Student: How can a nanobody grip a surface where greasy side chains sit among polar and charged ones, when every polar group it covers must give up water? The target is a DUF1573 domain-containing protein from Flammeovirgaceae.

Target sequence: MKIITKYILLFSLFLLTSLSHAQENEEDWQELSIQDGVEFVWMKTSSKISGNLNVVIKVKNTNPYKVFVAFEPTFICSEDKEENQPKEEIYLEADTEPSLHSFRVCTLENEPSVELKNLIIRKEN

Starting nanobody: QVQLVESGGGLVQPGGSLRLSCAASGSDFDLFSMGWYRQAPGKQRELVAHILNDRFIFYADSVKGRFTISRDNAKNTVYLQMNSLKPEDTAVYYCNEAKRIIIRDGKIIVSGDESWGQGTQVTVSS

Predicted structure:
């Protein structure tokens, strides 16, 4: 009985910290994926002239070691429209600035969703 | 086809200032990453600065604190304010427009379409 209550409390605390993190992002960063100590967040910006969009994906290595990261960003602009991007392959040192990847995709009228296909994260010696 | 026209280069004494301009033709200027590169005689072209918007601005270490990149999206123009100029800043400065960039370890990797201006000469000499 007490063990189950403890897990419910820990889970609730995790949800609160996740929500607080999202609210602290003044640049409208949205969580995309957290896997093997590598954090992916994204945001969009728009053209006031044409209504076209840029999406920026931020990739941060939180591990105390170097990693190799490979992923294929896919942007779903509408039910029937996907904009796939070439495979990204990067090496991220420990304690380095995040890698930023910009994409000109979709339009303001078609709110994008983002997927990472073929995600590979590998510790590098 | 986007055309990029640089201006504002010239001869200046060490410690002086110059402001480069690059006017772009075309739509969606405010979505393109705009940048300045330079090439001295006998050297490889190197990044000076790149700007996607006011939140994503990147400088080469050699120019941080002395140069400022900015853009006026209403005028389709990117600027490079160069202060405290040194003889090693002597180069042809090129405007760059990139549809897609990757920023990692102070480097800009262009992935996709890009355009280049013809360049403007900056000479810093006593």
């Amino acid at each position: 009985m007490k063990i189950i209550t403890k897990y419910i409390l820990l889970f609730s605390l995790f949800l609160l910290t996740s929500l607080s993190h999202a609210q602290e992002n003044e640049e409208d960063w949205q969580e995309l994926s957290i896997q093997d100590g590598v954090e992916f967040v994204w945001m969009k910006t728009s053209s006031k002239i044409s209504g076209n969009l840029n999406v920026v994906i931020k990739v941060k290595n939180t591990n105390p070691y170097k990693v190799f990261v490979a992923f294929e960003p896919t942007f779903i602009c509408s039910e029937d429209k996907e904009e796939n991007q070439p495979k990204e392959e990067i090496y991220l040192e420990a304690d380095t600035e995040p890698s930023l990847h910009s994409f000109r995709v979709c339009t303001l009228e078609n709110e994008p969703s983002v997927e990472l296909k073929n995600l590979i994260i590998r510790k590098e010696n | 086809q986007v055309q990029l026209v640089e201006s504002g280069g010239g001869l200046v004494q060490p410690g002086g200032s110059l402001r480069l301009s690059c006017a772009a033709s075309g739509s969606d200027f405010d979505l393109f990453s705009m940048g300045w590169y330079r090439q001295a005689p006998g050297k490889q072209r190197e990044l000076v600065a790149h700007i996607l918007n006011d939140r994503f601005i990147f400088y080469a270490d050699s120019v941080k604190g002395r140069f400022t990149i900015s853009r006026d999206n209403a005028k389709n123009t990117v600027y490079l304010q160069m202060n405290s100029l040194k003889p090693e800043d002597t180069a042809v400065y090129y405007c760059n427009e990139a549809k897609r960039i990757i920023i990692r370890d102070g480097k800009i990797i262009v992935s996709g379409d890009e355009s280049w201006g013809q360049g403007t000469q900056v000479t810093v000499s006593s």

Tutor: It has to cover nonpolar patches while giving buried polar groups new partners. All the structures and binding effects we discuss are computer predictions, not laboratory measurements. Numbering runs sequentially along each chain, without an antibody scheme. Swaps are always in the binder, and the baseline is the best design so far.

Student: What does I to T at position 102, in CDR3, do?

Tutor: The starting design has no reliable placement on the target, so I102 has no known partner. Computed binding goes down. The variant's placement is uncertain too, leaving no contacts to explain the drop.

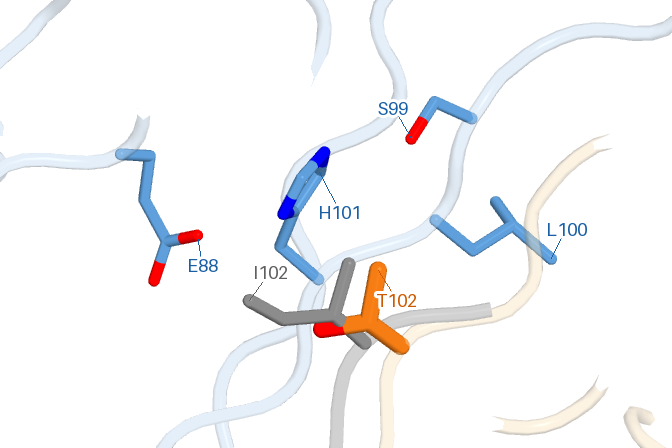
I to T at binder position 102 near target E88, L100 and H101, with the old side chain gray, the new one orange and target residues blue. The close-ups each come from a single predicted structure, whose polar contacts are dashed; some don't hold up in repeat predictions, and the text doesn't count them.

Student: What about D to H at position 30, R to K at 55 and I to Q at 101, together?

Tutor: These span all three CDRs, and none has a dependable contact beforehand. The modelled interface deteriorates. The binder still finds no clear position, and no single swap can be blamed.

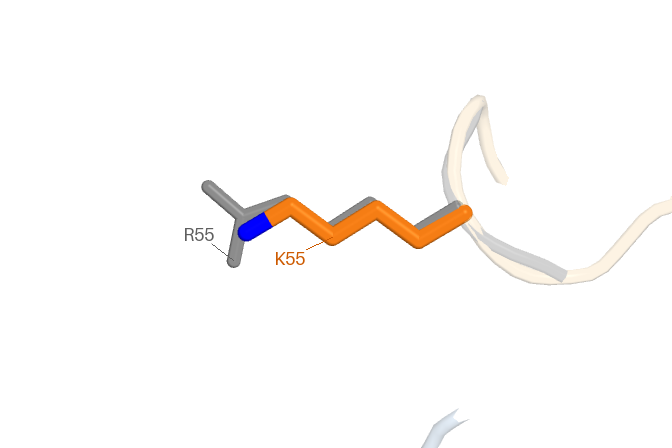
R to K at binder position 55, with the old binder laid onto the new pose and no target residue near enough to draw.

Student: And F to I at position 32, in CDR1?

Tutor: The ring has no established partner. Computed binding stays about level, and the docking remains unresolved, so we learn little about this position.

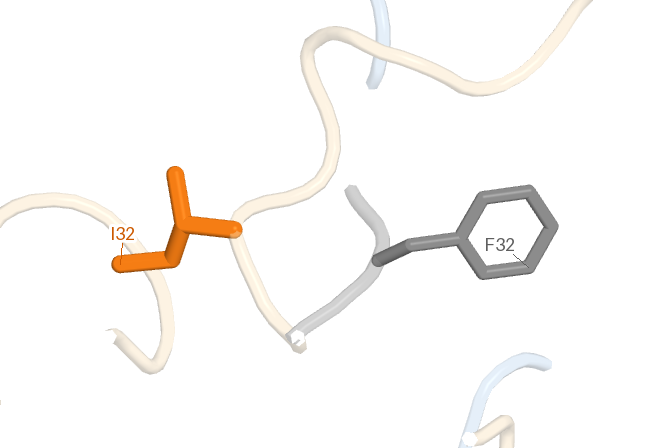
F to I at binder position 32, with the old binder overlaid on the new pose and no target residue within drawing range.

Student: In CDR2, what follows from F to M at position 56 with F to Y at 58?

Tutor: Neither ring can yet be placed against the target. Computed binding goes down with the pair. Without a trustworthy structure, the cause stays open.

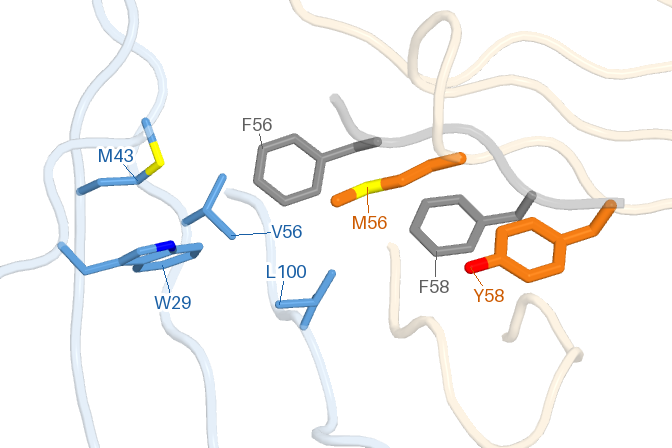
F to M at binder position 56 and F to Y at 58, with target W29, M43, V56 and L100.

Student: Staying in CDR2, how does N to L at position 53 fare?

Tutor: N53 has no identifiable contact. The modelled interface improves, making this the new baseline. The binder now takes a definite position, with its L53 against target T45. A nonpolar side chain probably covers that threonine's methyl group more cheaply than an amide that must shed water.

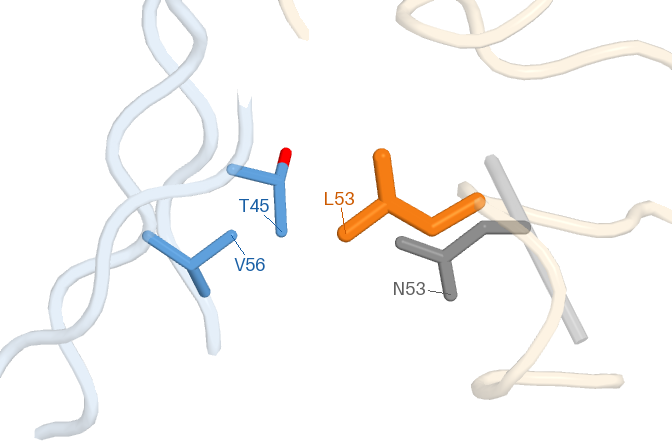
N to L at binder position 53, with target T45 and V56.

Student: Suppose we combine S to N at position 33, I to V at 101 and I to T at 102.

Tutor: Binder S33, in CDR1, has no lasting contact. In CDR3, I101 pairs its backbone with that of target S102, and I102 rests on target H101. Computed binding goes up sharply, and all three swaps are carried forward.

Binder N33 now hydrogen-bonds to target S102, while V101 and T102 keep their predecessors' contacts. Target R104 trades a salt bridge with binder D28 for one with binder E97, and gains packing and backbone pairing with binder K99. Binder I103 stops packing on target L100. CDR3 seems to settle further along the target strand, but no one swap earns the credit. The swap at 102 fared poorly alone in the starting design, so its surroundings may matter.

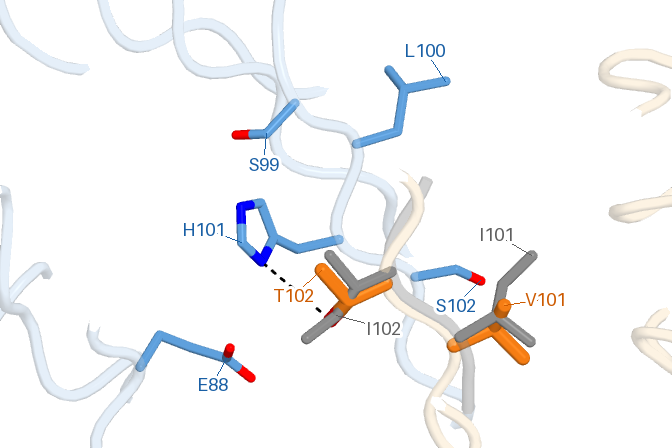
I to T at binder position 102 and I to V at 101, with target E88, L100, H101 and S102.

Student: What happens with S to G at position 111, further along CDR3?

Tutor: The serine makes no persistent contact. The modelled interface improves, and the glycine joins the baseline, though it makes none either. Elsewhere, binder R55 hydrogen-bonds to target N25 and binder T102 to target E88, while binder K99 comes near the likewise positive target R104. Glycine may let the loop bend more comfortably, but the contacts give no direct explanation.

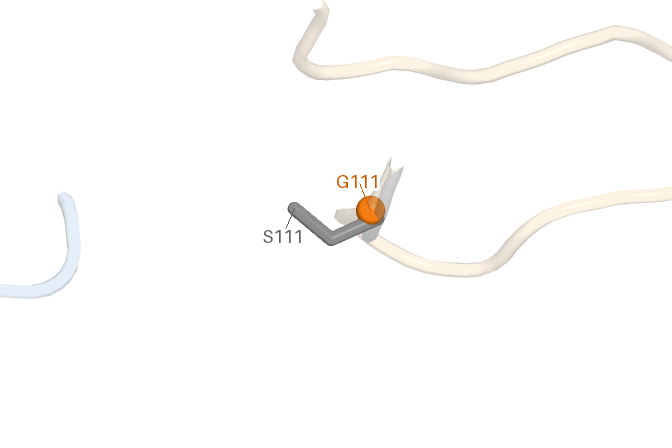
S to G at binder position 111, with no target residue close enough to draw.

Student: And E to S at position 97?

Tutor: This CDR3 glutamate forms the salt bridge with target R104. Computed binding goes down steeply. Serine hardly reaches the arginine, and new packing of binder D30 on target S47 does not compensate. The position probably needs glutamate's charge, its reach or both.

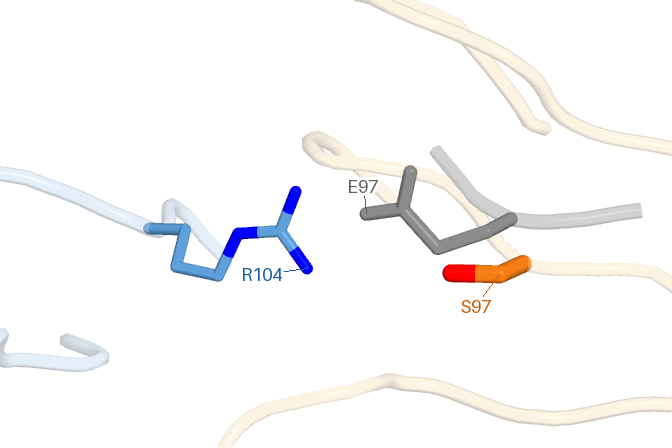
E to S at binder position 97, with target R104.

Student: How about D to T at position 28, F to E at 32 and V to Q at 101?

Tutor: Binder D28 hydrogen-bonds to target S47, S50 and N52, F32 lies against target R104, and V101 pairs with the backbone of target S102. The modelled interface deteriorates badly, and the binder no longer docks reliably. Losing the carboxylate, the ring or a strand-favoring valine could each contribute, but this variant cannot separate them.

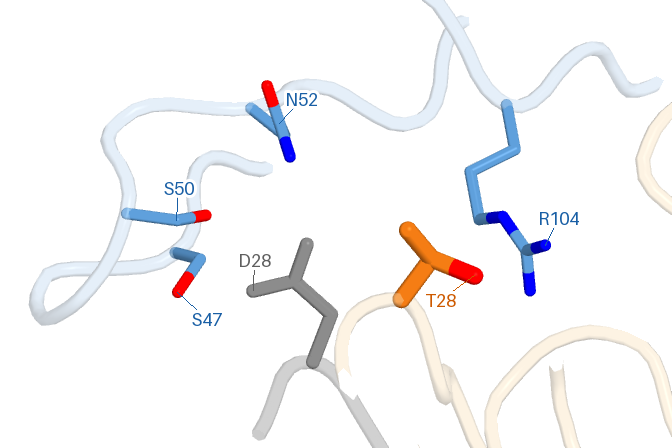
D to T at binder position 28, with the variant laid onto the earlier design's pose beside target S47, S50, N52 and R104.

Student: What does F to L at position 56 do by itself?

Tutor: The ring touches target W29, M43 and L100. Computed binding goes down. Leucine keeps only W29. Binder L53 picks up target M43 and V56, but binder R55 loses target N25 and M43, and binder T102 loses its bond to target E88. This nonpolar patch seems to need the breadth of a ring.

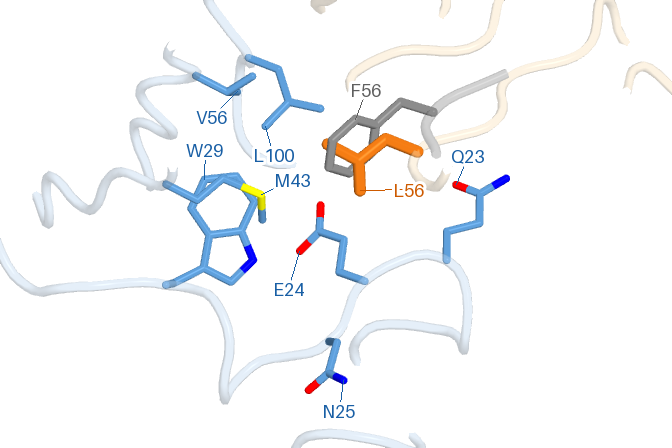
F to L at binder position 56, with target residues including W29, M43, V56 and L100.

Student: And T to S at position 102?

Tutor: The threonine hydrogen-bonds to target E88 and H101 and packs on the histidine. Computed binding is essentially unchanged, so the baseline stands. Serine keeps both bonds but loses the packing. Elsewhere, target S47 switches from binder D28 to D30, and binder N33 and R55 each drop a hydrogen bond. The hydroxyl appears to matter more here than the methyl.

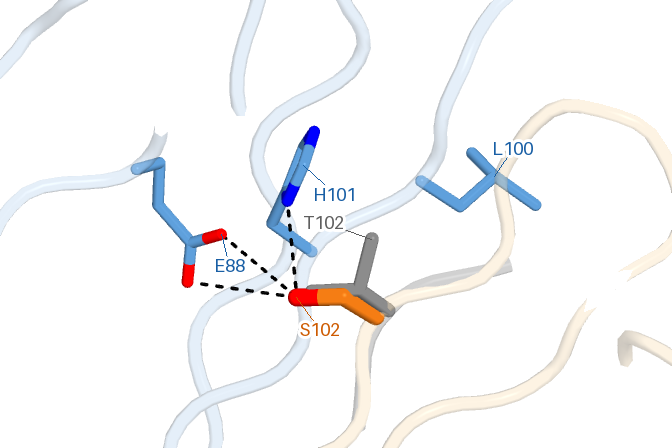
T to S at binder position 102, with target E88, L100 and H101.

Student: What comes of L to Q at position 31, R to W at 55 and I to L at 103?

Tutor: Binder L31, in CDR1, nestles among target T45, S46, S47, N52, L53, N54 and R104, and its backbone bonds to N54. Binder R55 forms a salt bridge with target D28, bonds to N25 and leans on M43. Binder I103 pairs with the backbone of target L100. Computed binding goes down a long way, and no dependable placement survives. Making the enclosed leucine polar or removing the arginine's charge could be responsible, though none of the three swaps is isolated.

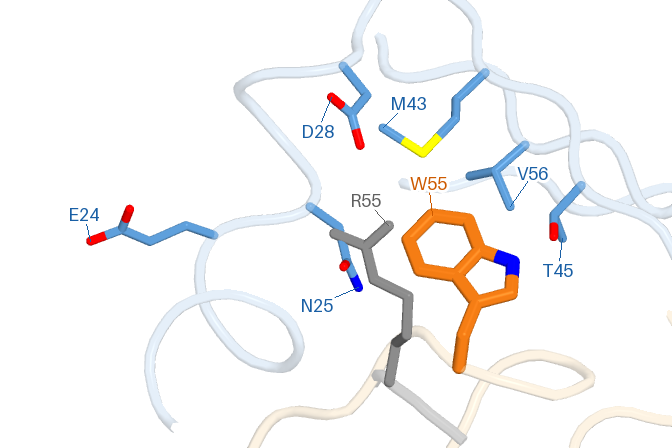
R to W at binder position 55, with target residues including N25, D28 and M43.

Student: Returning to position 53, what about L to Q?

Tutor: The leucine sits against target T45 and N54. The modelled interface deteriorates. Glutamine keeps N54 and adds a hydrogen bond to target S102, but leaves T45, while neighboring contacts reshuffle. Both amides tried here trail leucine, which suggests that nonpolar cover is worth more than an extra hydrogen bond.

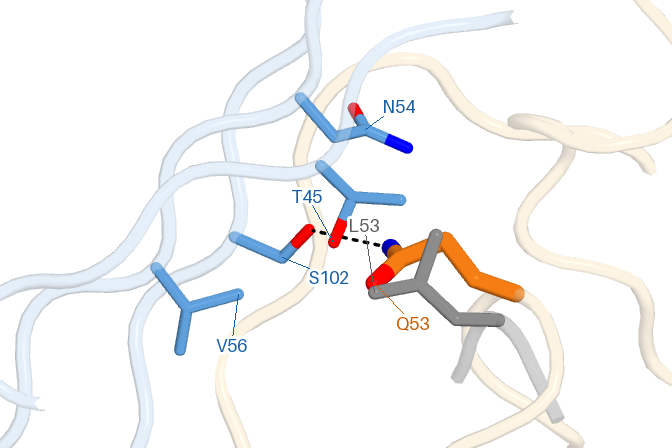
L to Q at binder position 53, with target T45, N54, V56 and S102.

Student: In CDR3, how do K to S at position 99 and R to Y at 104 fare together?

Tutor: Binder K99 packs and pairs backbones with target R104, bringing two positive charges close. The binder's own R104 lies on target I90, L92 and S99. Computed binding goes up, and both swaps enter the baseline.

Binder S99 keeps the packing and backbone pairing without the like charge. Binder Y104 covers target I90, Y91 and L92 and hydrogen-bonds to the backbone of Y91. The bonds from binder R55 to target N25 and binder T102 to target H101 disappear. Less repulsion and a ring on a greasy patch are both plausible reasons, with unknown shares.

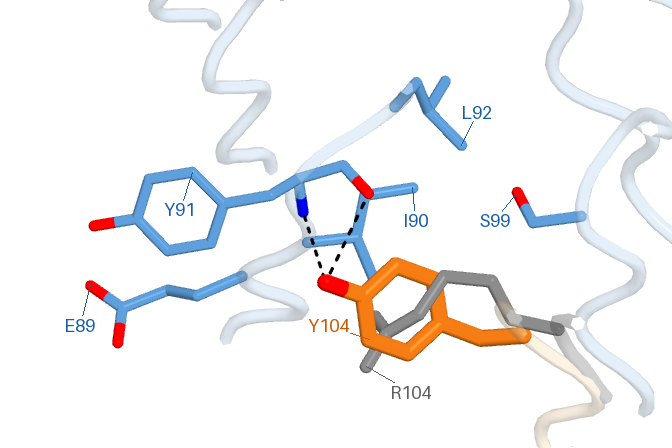
R to Y at binder position 104, with target residues including I90, Y91, L92 and S99.

Student: What about L to I at position 52, in CDR2?

Tutor: This leucine only grazes target S102. The modelled interface is about as good as before, and the baseline keeps leucine. Isoleucine packs on that serine and binder R100 gains a bond to the backbone of target P86, but binder F58 leaves target L100. The changes may simply cancel.

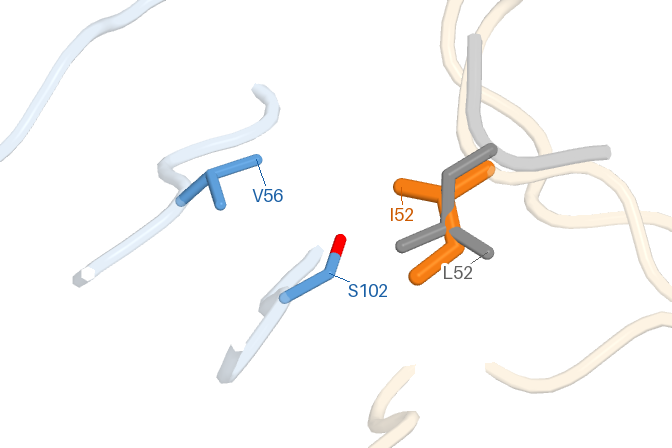
L to I at binder position 52, with target V56 and S102.

Student: And R to N at position 55?

Tutor: The arginine bridges to target D28 and rests on target M43. Computed binding goes down. Asparagine loses both contacts and merely brushes target E24 and N25, with small rearrangements nearby. It is probably too short, and lacks the charge to complement the aspartate.

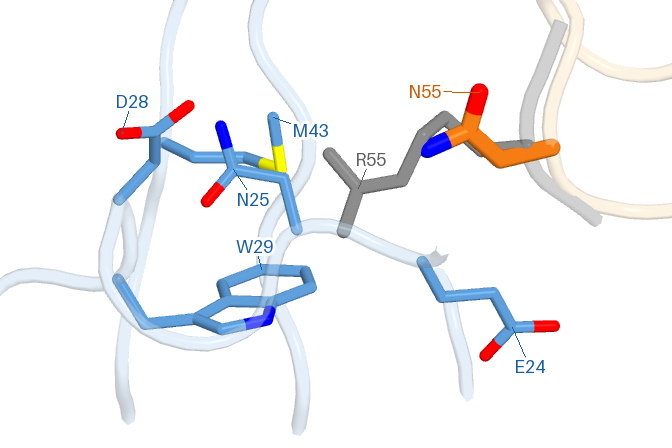
R to N at binder position 55, with target E24, N25, D28, W29 and M43.

Student: Which design comes out best overall?

Tutor: The one carrying S to N at position 33, N to L at 53, K to S at 99, I to V at 101, I to T at 102, R to Y at 104 and S to G at 111. Its computed binding is far above the start's, and its interface is predicted with confidence.

Final sequence: QVQLVESGGGLVQPGGSLRLSCAASGSDFDLFNMGWYRQAPGKQRELVAHILLDRFIFYADSVKGRFTISRDNAKNTVYLQMNSLKPEDTAVYYCNEASRVTIYDGKIIVGGDESWGQGTQVTVSS

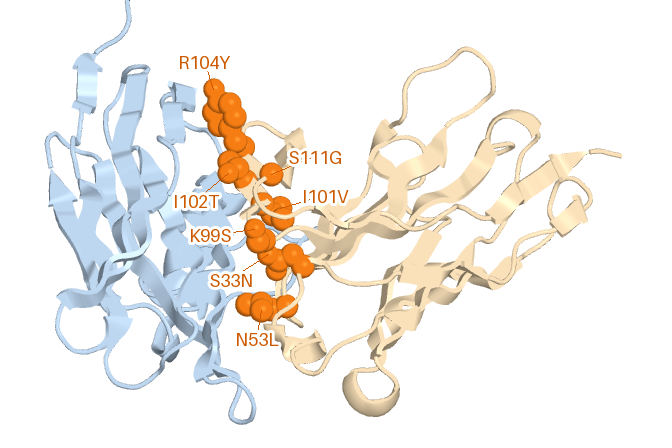
The whole final complex, with the target pale blue, the binder pale orange and side chains that differ from the start shown as orange spheres.

Student: So what does this target want from a binder?

Tutor: The predictions favor a CDR3 that runs alongside a target strand, with binder positions 99, 101 and 103 pairing backbones with target R104, S102 and L100. Single swaps support an acid at binder 97 for target R104, a long positive side chain at 55 for target D28, an aromatic ring at 56, a nonpolar side chain at 53 and glycine at 111. Either small hydroxyl side chain serves at 102, facing target E88.

Less directly, they favor keeping binder D28 and N33 for hydrogen bonds, L31 in its enclosed spot, F32 against target R104 and R100 paired with target E88, along with a small neutral residue at 99 and tyrosine at 104. They argue against shortening and neutralizing the salt-bridge partners at 55 and 97, removing the ring at 56, putting an amide at 53 and, more tentatively, placing positive charge beside target R104.